Student: The target is the organic hydroperoxide resistance protein OhrA, from Actinomycetes.

Target sequence: MTTELYTATVSATATGVTSDDGVLSLSVREPAELGGPGEATNPEQLMAAALSSCLVESLRIALGTVGGSVDELAVKGTVVLTDSDASGYDAKFALSVSLPGTDNPEAVLAQATSICPFLKVIDAVDVTLE

Starting binder sequence: NSKLKYDEFTAEILEIMQAEMKELLDRLKNSKVKDEKLIKEAETIIKIIDWFLNNNIGVSDEFFKYYEKKVKEVEEFLKEAQ

Backbone model:
């Protein structure tokens, strides 16, 4: 049996995104590197933010298992957009995790990767410990 | 393979893994040569697996790979400590 806990709905147009509850409201533009006007966020930043913030919450839970501190926990998310003759546009996702002062940080990260719901559905995310 | 980690078979696998690491921990604690870091890591792994079982959460491929790496490290240490 599956229980639905939360549903977010976002509408996107050529100029931005708005959530049904109004909490998310952002201008979205292509970056200058792709010929756009820049000066706003873009899908690459939004995906990096979603992946990194999800892993932060998963790491908070994992640190709770071992009694670790969350005070200096940090995740850096990177999305690289590539273009190739073989497949055209592709995206590479990477998450770099900092757990200073944590005993067994490799174990904590390994636990967190089992908790994060986005990592369960997105296979090609490179997750590393600093 | 990763889709199956969140079902009833994943819980059975976790129980087997936990029993294996508990046996290795006992051997680490009874070894004439002590490696306190490996002992602490084994204890942490047992605690994390217990958490997965208590929350009905399966494990990622990354956790399986981490677990297998640590089993090999402990087994190599115990072999050399004989």
């Amino acid at each position: 049996m599956t229980t639905e806990l939360y549903t977010a709905t976002v509408s996107a147009t050529a100029t931005g995104v708005t959530s049904d509850d109004g909490v998310l409201s952002l201008s979205v533009r292509e970056p200058a590197e792709l010929g756009g006007p820049g000066e706003a966020t873009n899908p690459e930043q939004l995906m990096a933010a979603a992946l990194s913030s999800c892993l932060v919450e998963s790491l908070r839970i994992a640190l709770g298992t071992v009694g670790g501190s969350v005070d200096e926990l940090a995740v850096k998310g990177t999305v690289v957009l590539t273009d190739s003759d073989a497949s055209g546009y592709d995206a590479k996702f990477a998450l770099s995790v900092s757990l200073p002062g944590t005993d067994n940080p490799e174990a904590v990260l390994a636990q967190a990767t089992s908790i994060c719901p986005f990592l369960k559905v997105i296979d090609a995310v490179d997750v590393t410990l600093e | 393979n990763s889709k199956l980690k969140y079902d009833e078979f994943t819980a059975e696998i976790l129980e087997i893994m936990q029993a294996e690491m508990k046996e290795l921990l006992d051997r680490l604690k009874n070894s004439k040569v002590k490696d306190e870091k490996l002992i602490k890591e084994a204890e942490t792994i047992i605690k994390i697996i217990d958490w997965f079982l208590n929350n009905n959460i399966g494990v990622s491929d990354e956790f399986f790979k981490y677990y297998e790496k640590k089993v090999k490290e402990v087994e190599e240490f115990l072999k050399e400590a004989q």

Tutor: All structures and binding effects here are evaluated by computer, and none is measured.

Student: The first candidate makes the replacements F63V/Y66F in the binder's third helix. F63 rests on the target's A110, and Y66 on its E106, A107 and A110. True or false: predicted binding falls below that of the template, meaning the best design so far.

Tutor: True, it is predicted to bind less well. No reliable bound arrangement emerges. Losing a ring and a hydroxyl may leave this patch poorly covered.

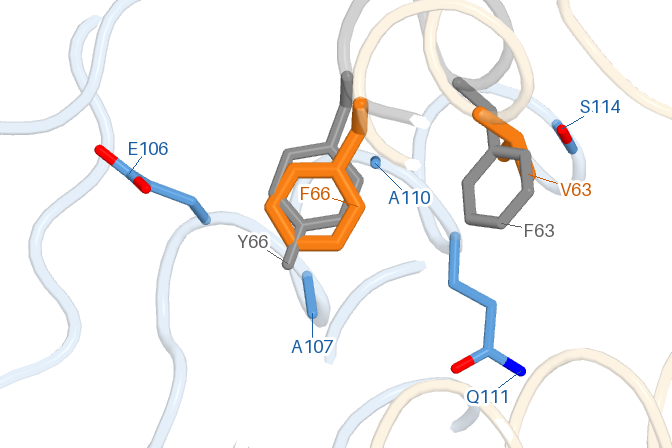
F63V/Y66F near the target's E106, A107 and A110, with old side chains gray, new ones orange and target residues blue. Throughout, dashed lines are the polar contacts of just the one model drawn; the description keeps to bonds found in a majority of the models.

Student: In the binder's second helix, W51 lies against the target's I61, T65 and I115, while its K69 forms a salt bridge to the target's E106. W51Y/K69Y: good idea or bad idea?

Tutor: Bad idea; predicted binding drops. The placement is again uncertain. Tyrosine cannot keep the salt bridge, but either replacement could be responsible.

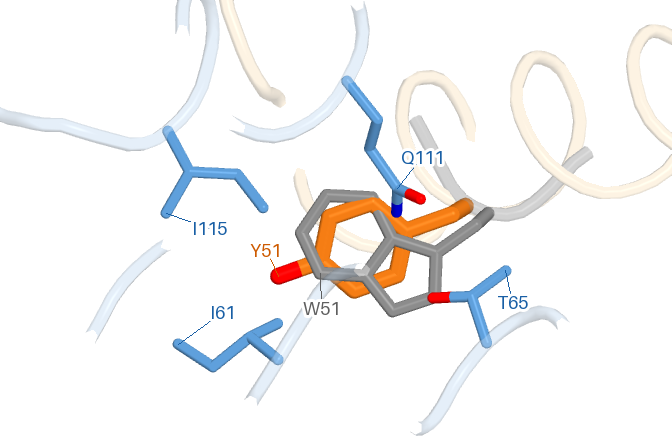
W51Y with the target's I61, T65, Q111 and I115.

Student: The binder's T44, also in the second helix, hydrogen-bonds to the target's N104. Does T44D/W51H weaken or strengthen binding?

Tutor: It strengthens it in the model, so this becomes the template. D44 keeps that bond and reaches the target's V66. H51 still touches the target's I115 and hydrogen-bonds to its Q111. The smaller, polar ring may let the helix settle better, since the binder's I48 also gains the target's V66, although K70 loses its salt bridge.

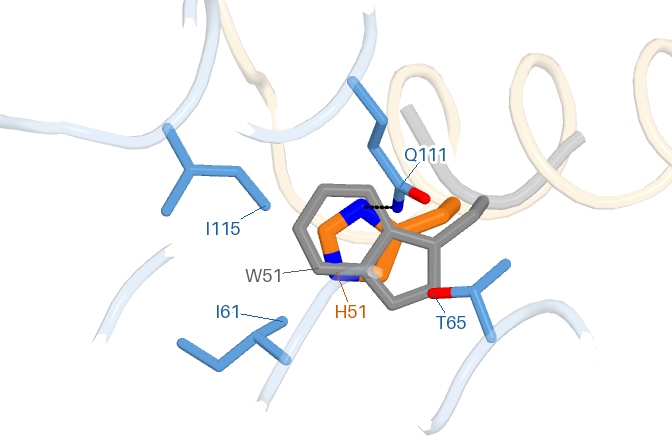
W51H with the target's I61, T65, Q111 and I115.

Student: Back to the two rings over the target's A110. True or false: F63L/Y66F is predicted to bind less well than the template.

Tutor: True. F66 keeps the tyrosine's contacts, but L63 only grazes the target's A110 and S114. Leucine may cover that surface less well than a flat ring, though the missing hydroxyl could matter too.

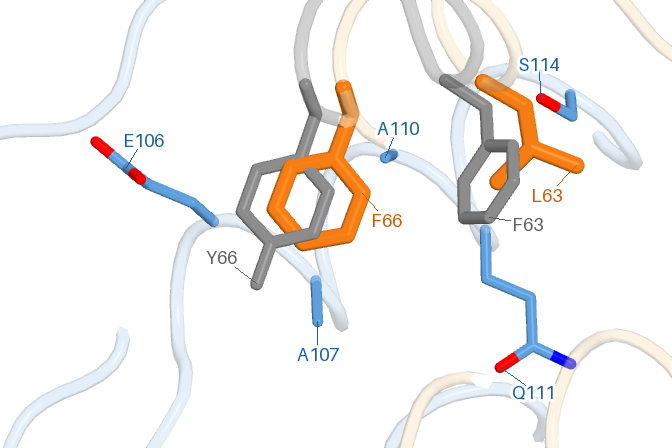
F63L/Y66F near the target's E106, A107, A110 and S114.

Student: On the second helix, the binder's E41 touches the target's N104, and F52 lies against its Q111 and S114. Is E41K/F52V a good idea or a bad one?

Tutor: A very bad one; predicted binding drops sharply. The model finds no convincing complex, so I can only suspect the charge reversal, the lost ring or both.

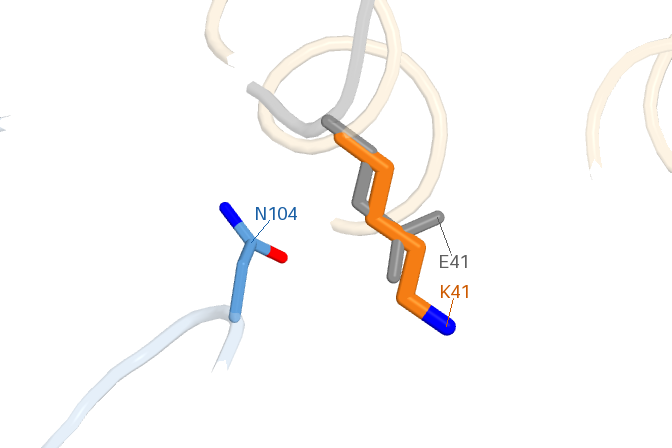
E41K with the target's N104.

Student: At the binder's tip, N1 brushes the target's D123, and in the third helix E62 brushes its A110 and T113. Does N1R/E62M weaken or strengthen binding?

Tutor: Predicted binding strengthens, and both replacements join the template. R1 remains peripheral, while M62 spreads over the target's L109, A110, T113 and V127. A flexible, nonpolar chain probably suits this mostly hydrophobic patch better than a carboxylate.

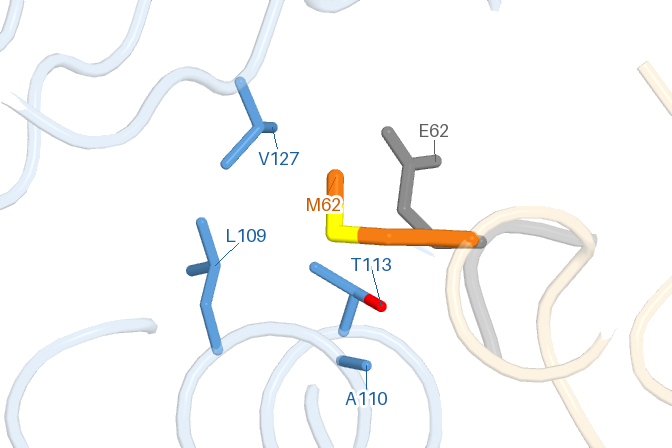
E62M with the target's L109, A110, T113 and V127.

Student: D44 hydrogen-bonds to the target's N104, and M62 covers the patch around its L109. True or false: D44M/M62L falls short of the template.

Tutor: True, and by a wide predicted margin. M44 stays in contact but gives up the hydrogen bond, L62 misses the target's V127, and the binder's I48 leaves the target's V66. Both polar pairing and reach may count.

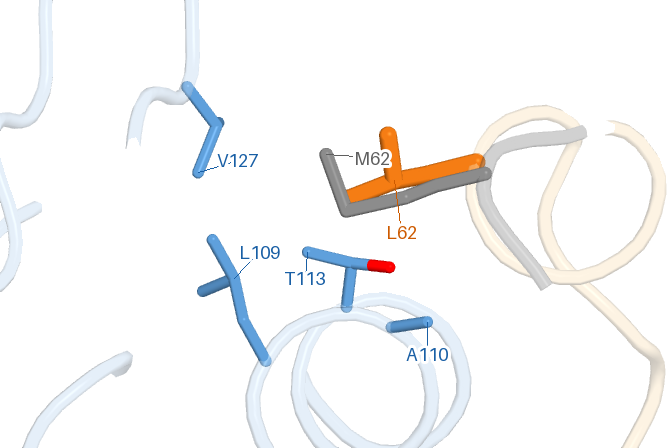
M62L with the target's L109, A110, T113 and V127.

Student: E41 now only skims the target's N104, while the binder's loop residue S60 hydrogen-bonds to the target's T113 and S114. E41Q/S60N: good or bad for binding?

Tutor: Good; predicted affinity rises, and this is the new template. Q41 hydrogen-bonds to the target's N104, and N60 keeps both partners. The binder's K3, L4 and Y6 also gain contacts. Amides can both donate and accept hydrogen bonds, which may suit these polar sites.

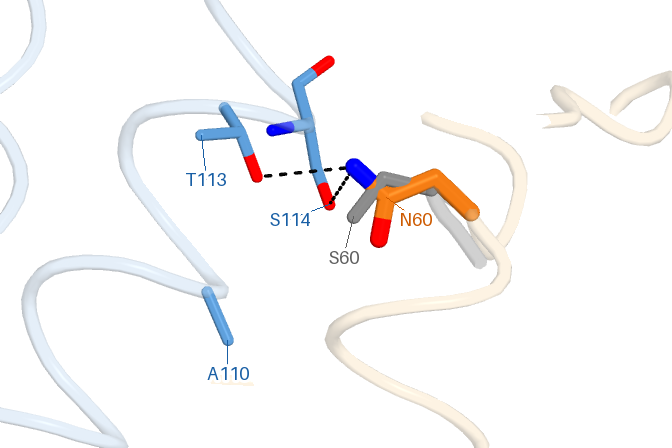
S60N with the target's A110, T113 and S114.

Student: H51 touches the target's I61 and I115 and bonds to its Q111, while K69 pairs with its E106. Does H51N/K69N weaken or strengthen binding?

Tutor: It weakens it, by prediction. N51 keeps the hydrogen bond but loses both isoleucines, and N69 makes no lasting contact. The missing ring, the missing salt bridge or both could explain it.

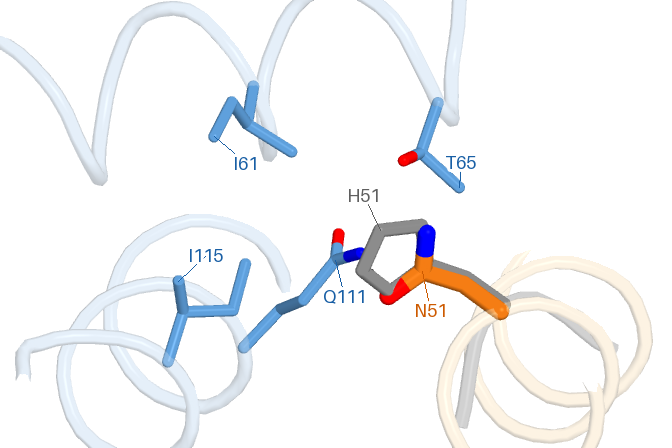
H51N with the target's I61, T65, Q111 and I115.

Student: M62 rests on the target's L109, A110 and T113, while the binder's Y67 has no regular partner. True or false: M62A/Y67W binds less well than the template.

Tutor: True, far less well in the model. A62 hardly reaches the surface, W67 adds no contact, and the gains at the binder's K3, L4 and Y6 vanish. Alanine probably leaves the patch uncovered, though tryptophan could also disturb the fold.

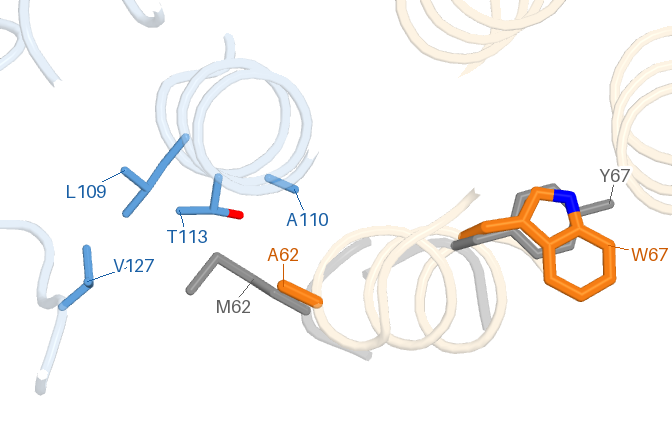
M62A/Y67W near the target's L109, A110, T113 and V127.

Student: R1 just brushes the target's A124, and F52 sits against its Q111 and S114. Is R1Y/F52L a good idea or a bad one?

Tutor: Bad; computed binding drops. Y1 finds no partner, and L52 merely grazes the target's S114. Together with the valine candidate, this hints that position 52 needs a broad ring.

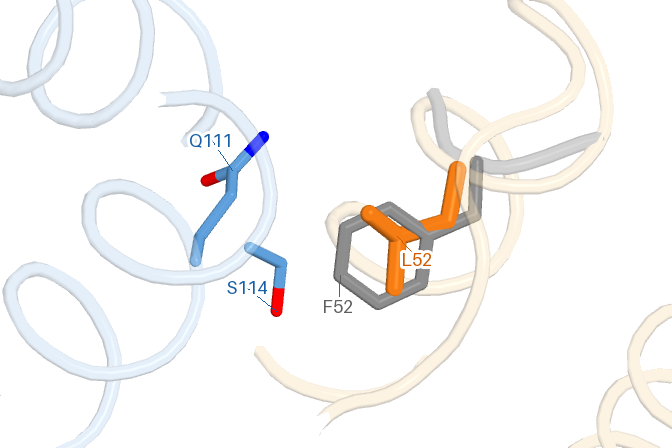
F52L with the target's Q111 and S114.

Student: In the binder's loop before the third helix, G58 skims the target's S114 and V59 has no stable contact. Does G58P/V59P weaken or strengthen binding?

Tutor: It is predicted to strengthen it, and both prolines enter the template. They touch the target only lightly, but the binder's I57 gains the target's I115, and N60 adds a backbone hydrogen bond to its S114. Prolines restrict the backbone and may hold the loop in a useful shape. That comes despite K3, L4 and Y6 losing their contacts.

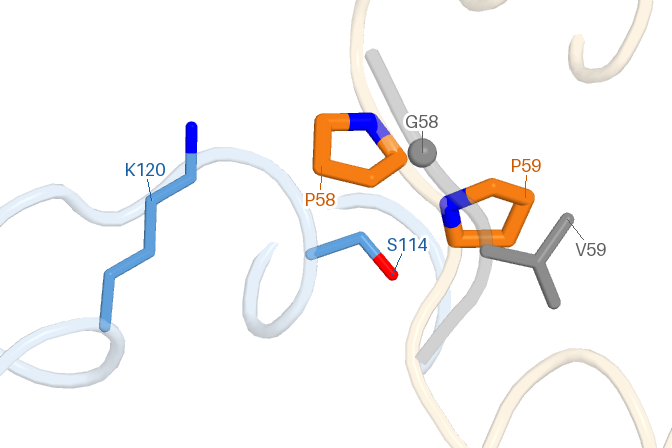
G58P/V59P with the target's S114 and K120.

Student: The binder's E8, in the first helix, and S31, in a loop, make no lasting target contact. True or false: E8A/S31A binds less well than the template.

Tutor: False; it is predicted to bind about as well, and the template stays. Neither alanine reaches the target, which probably explains it.

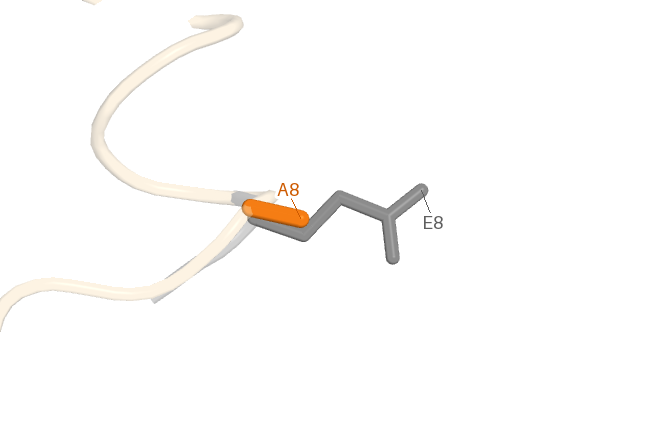
E8A, with no target residue near enough to draw.

Student: The binder's I16, in the first helix, and D35, in a loop, also lack target partners. I16E/D35S: good idea or bad?

Tutor: Neither, really. Predicted binding holds steady, so the template is kept. Both stay off the interface, where these charge changes seem tolerated.

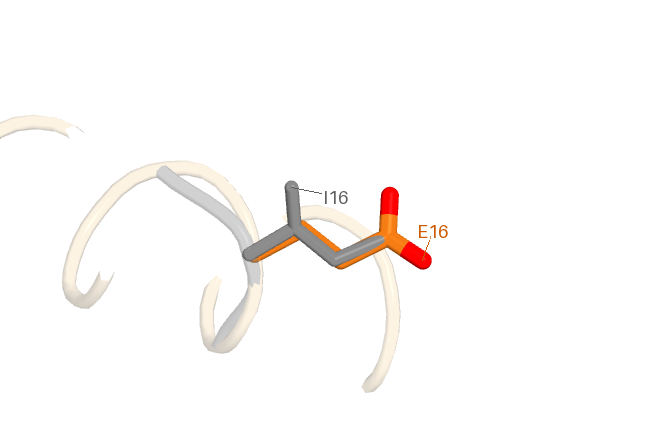
I16E, with no target residue in drawing range.

Student: H51 meets the target's I61, Q111 and I115, and N60 bonds to its T113 and S114. Does H51G/N60D weaken or strengthen binding?

Tutor: It weakens predicted binding greatly. G51 loses all those contacts, and glycine can destabilize a helix. D60 stays in place but loses one hydrogen bond to the target's S114, so both may contribute.

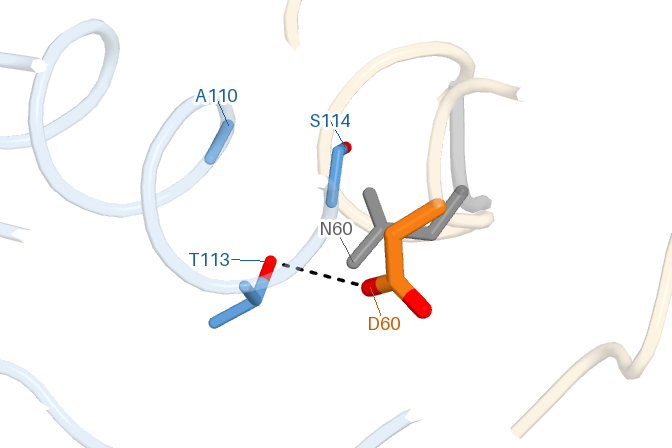
N60D with the target's A110, T113 and S114.

Student: Neither S2, near the binder's tip, nor D50, in its second helix, holds on to the target. True or false: S2N/D50Q falls below the template.

Tutor: False; modelled binding is about equal, and the template stands. The new amides find no target partners either.

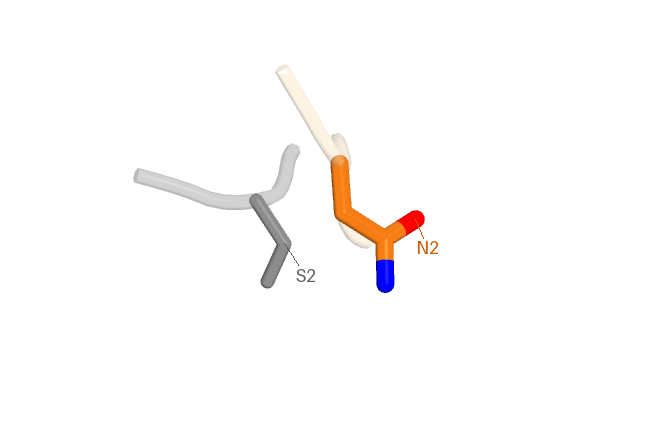
S2N, with no target residue close enough to show.

Student: P58 brushes the target's S114 and K120, and P59 its S114. Is P58K/P59K good or bad for binding?

Tutor: Very bad; predicted affinity plunges. The lysines make little contact, I57 leaves the target's I115, and N60 loses its backbone bond to the target's S114. The loop probably loosens, and positive charge near the target's K120 may add to the cost.

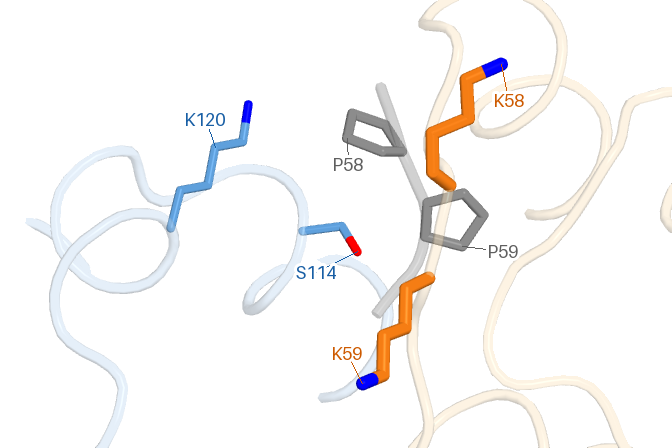
P58K/P59K with the target's S114 and K120.

Student: The binder's K3 now has no regular target contact, like D50. Does K3Q/D50Q weaken or strengthen binding?

Tutor: Neither; the prediction is steady and the template unchanged. Q3 brushes the target's K120 and V121, apparently too lightly to matter, and Q50 stays clear.

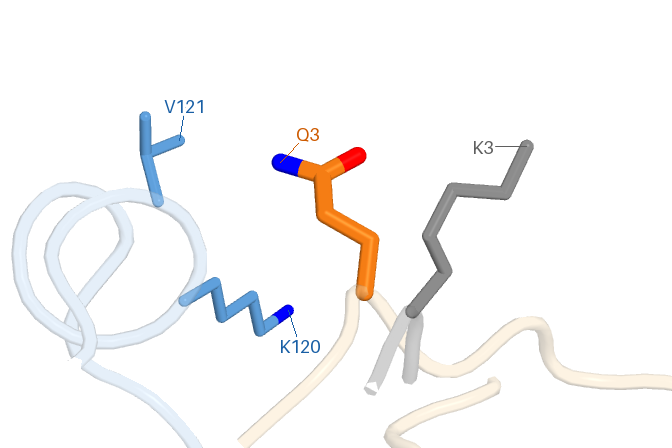
K3Q with the target's K120 and V121.

Student: F52 lies on the target's Q111 and S114, and N60 bonds to its T113 and S114. True or false: F52Y/N60D binds less well than the template.

Tutor: True, with a large predicted loss. Y52 adds a hydrogen bond to the target's S114 and D60 keeps its bonds, so the contacts explain little, though I57 leaves the target's I115. Both candidates with D60 fare much worse, suggesting a cost for burying its charge, but neither isolates it.

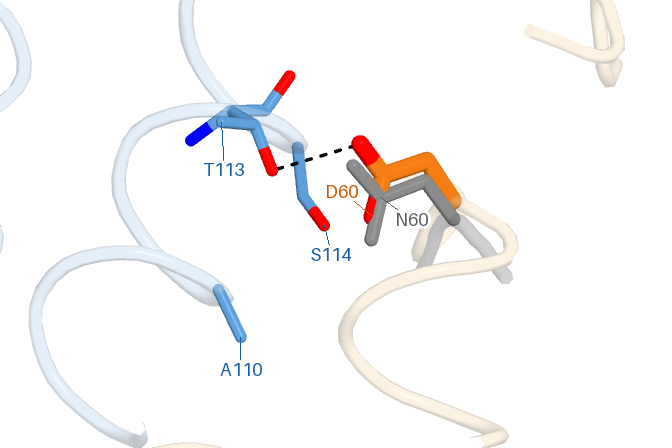
N60D beside the target's A110, T113 and S114.

Student: Which design comes out best, and what does this target want?

Tutor: The best carries N1R/E41Q/T44D/W51H/G58P/V59P/S60N/E62M. It is predicted to bind far better than the start, with a confidently modelled interface.

Final sequence: RSKLKYDEFTAEILEIMQAEMKELLDRLKNSKVKDEKLIKQAEDIIKIIDHFLNNNIPPNDMFFKYYEKKVKEVEEFLKEAQ

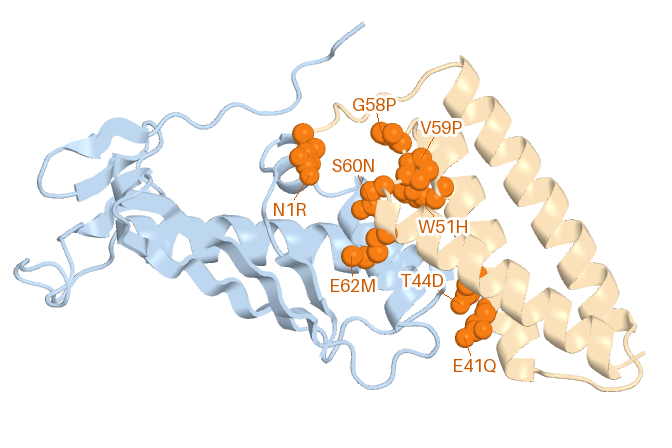
The final complex, with the target pale blue, the binder pale orange and side chains that differ from the start as orange spheres.

Tutor: Replacements came in pairs, so individual preferences are inferences. The predictions favor covering the target's helix from E106 to I115 with the binder's nonpolar I48, I57 and long, flexible M62, plus the rings of F52, F63 and Y66.

They also favor well-placed polar groups on the binder: D44 toward the target's N104, H51 bonding to its Q111 while touching its isoleucines, and neutral N60 toward its T113 and S114. Prolines at binder positions 58 and 59 seem to support that loop.

They disfavor shrinking binder positions 52, 62 or 63, removing the ring at 51 or the lysine at 69, and adding charge at 58 to 60. Changes away from the interface make little predicted difference.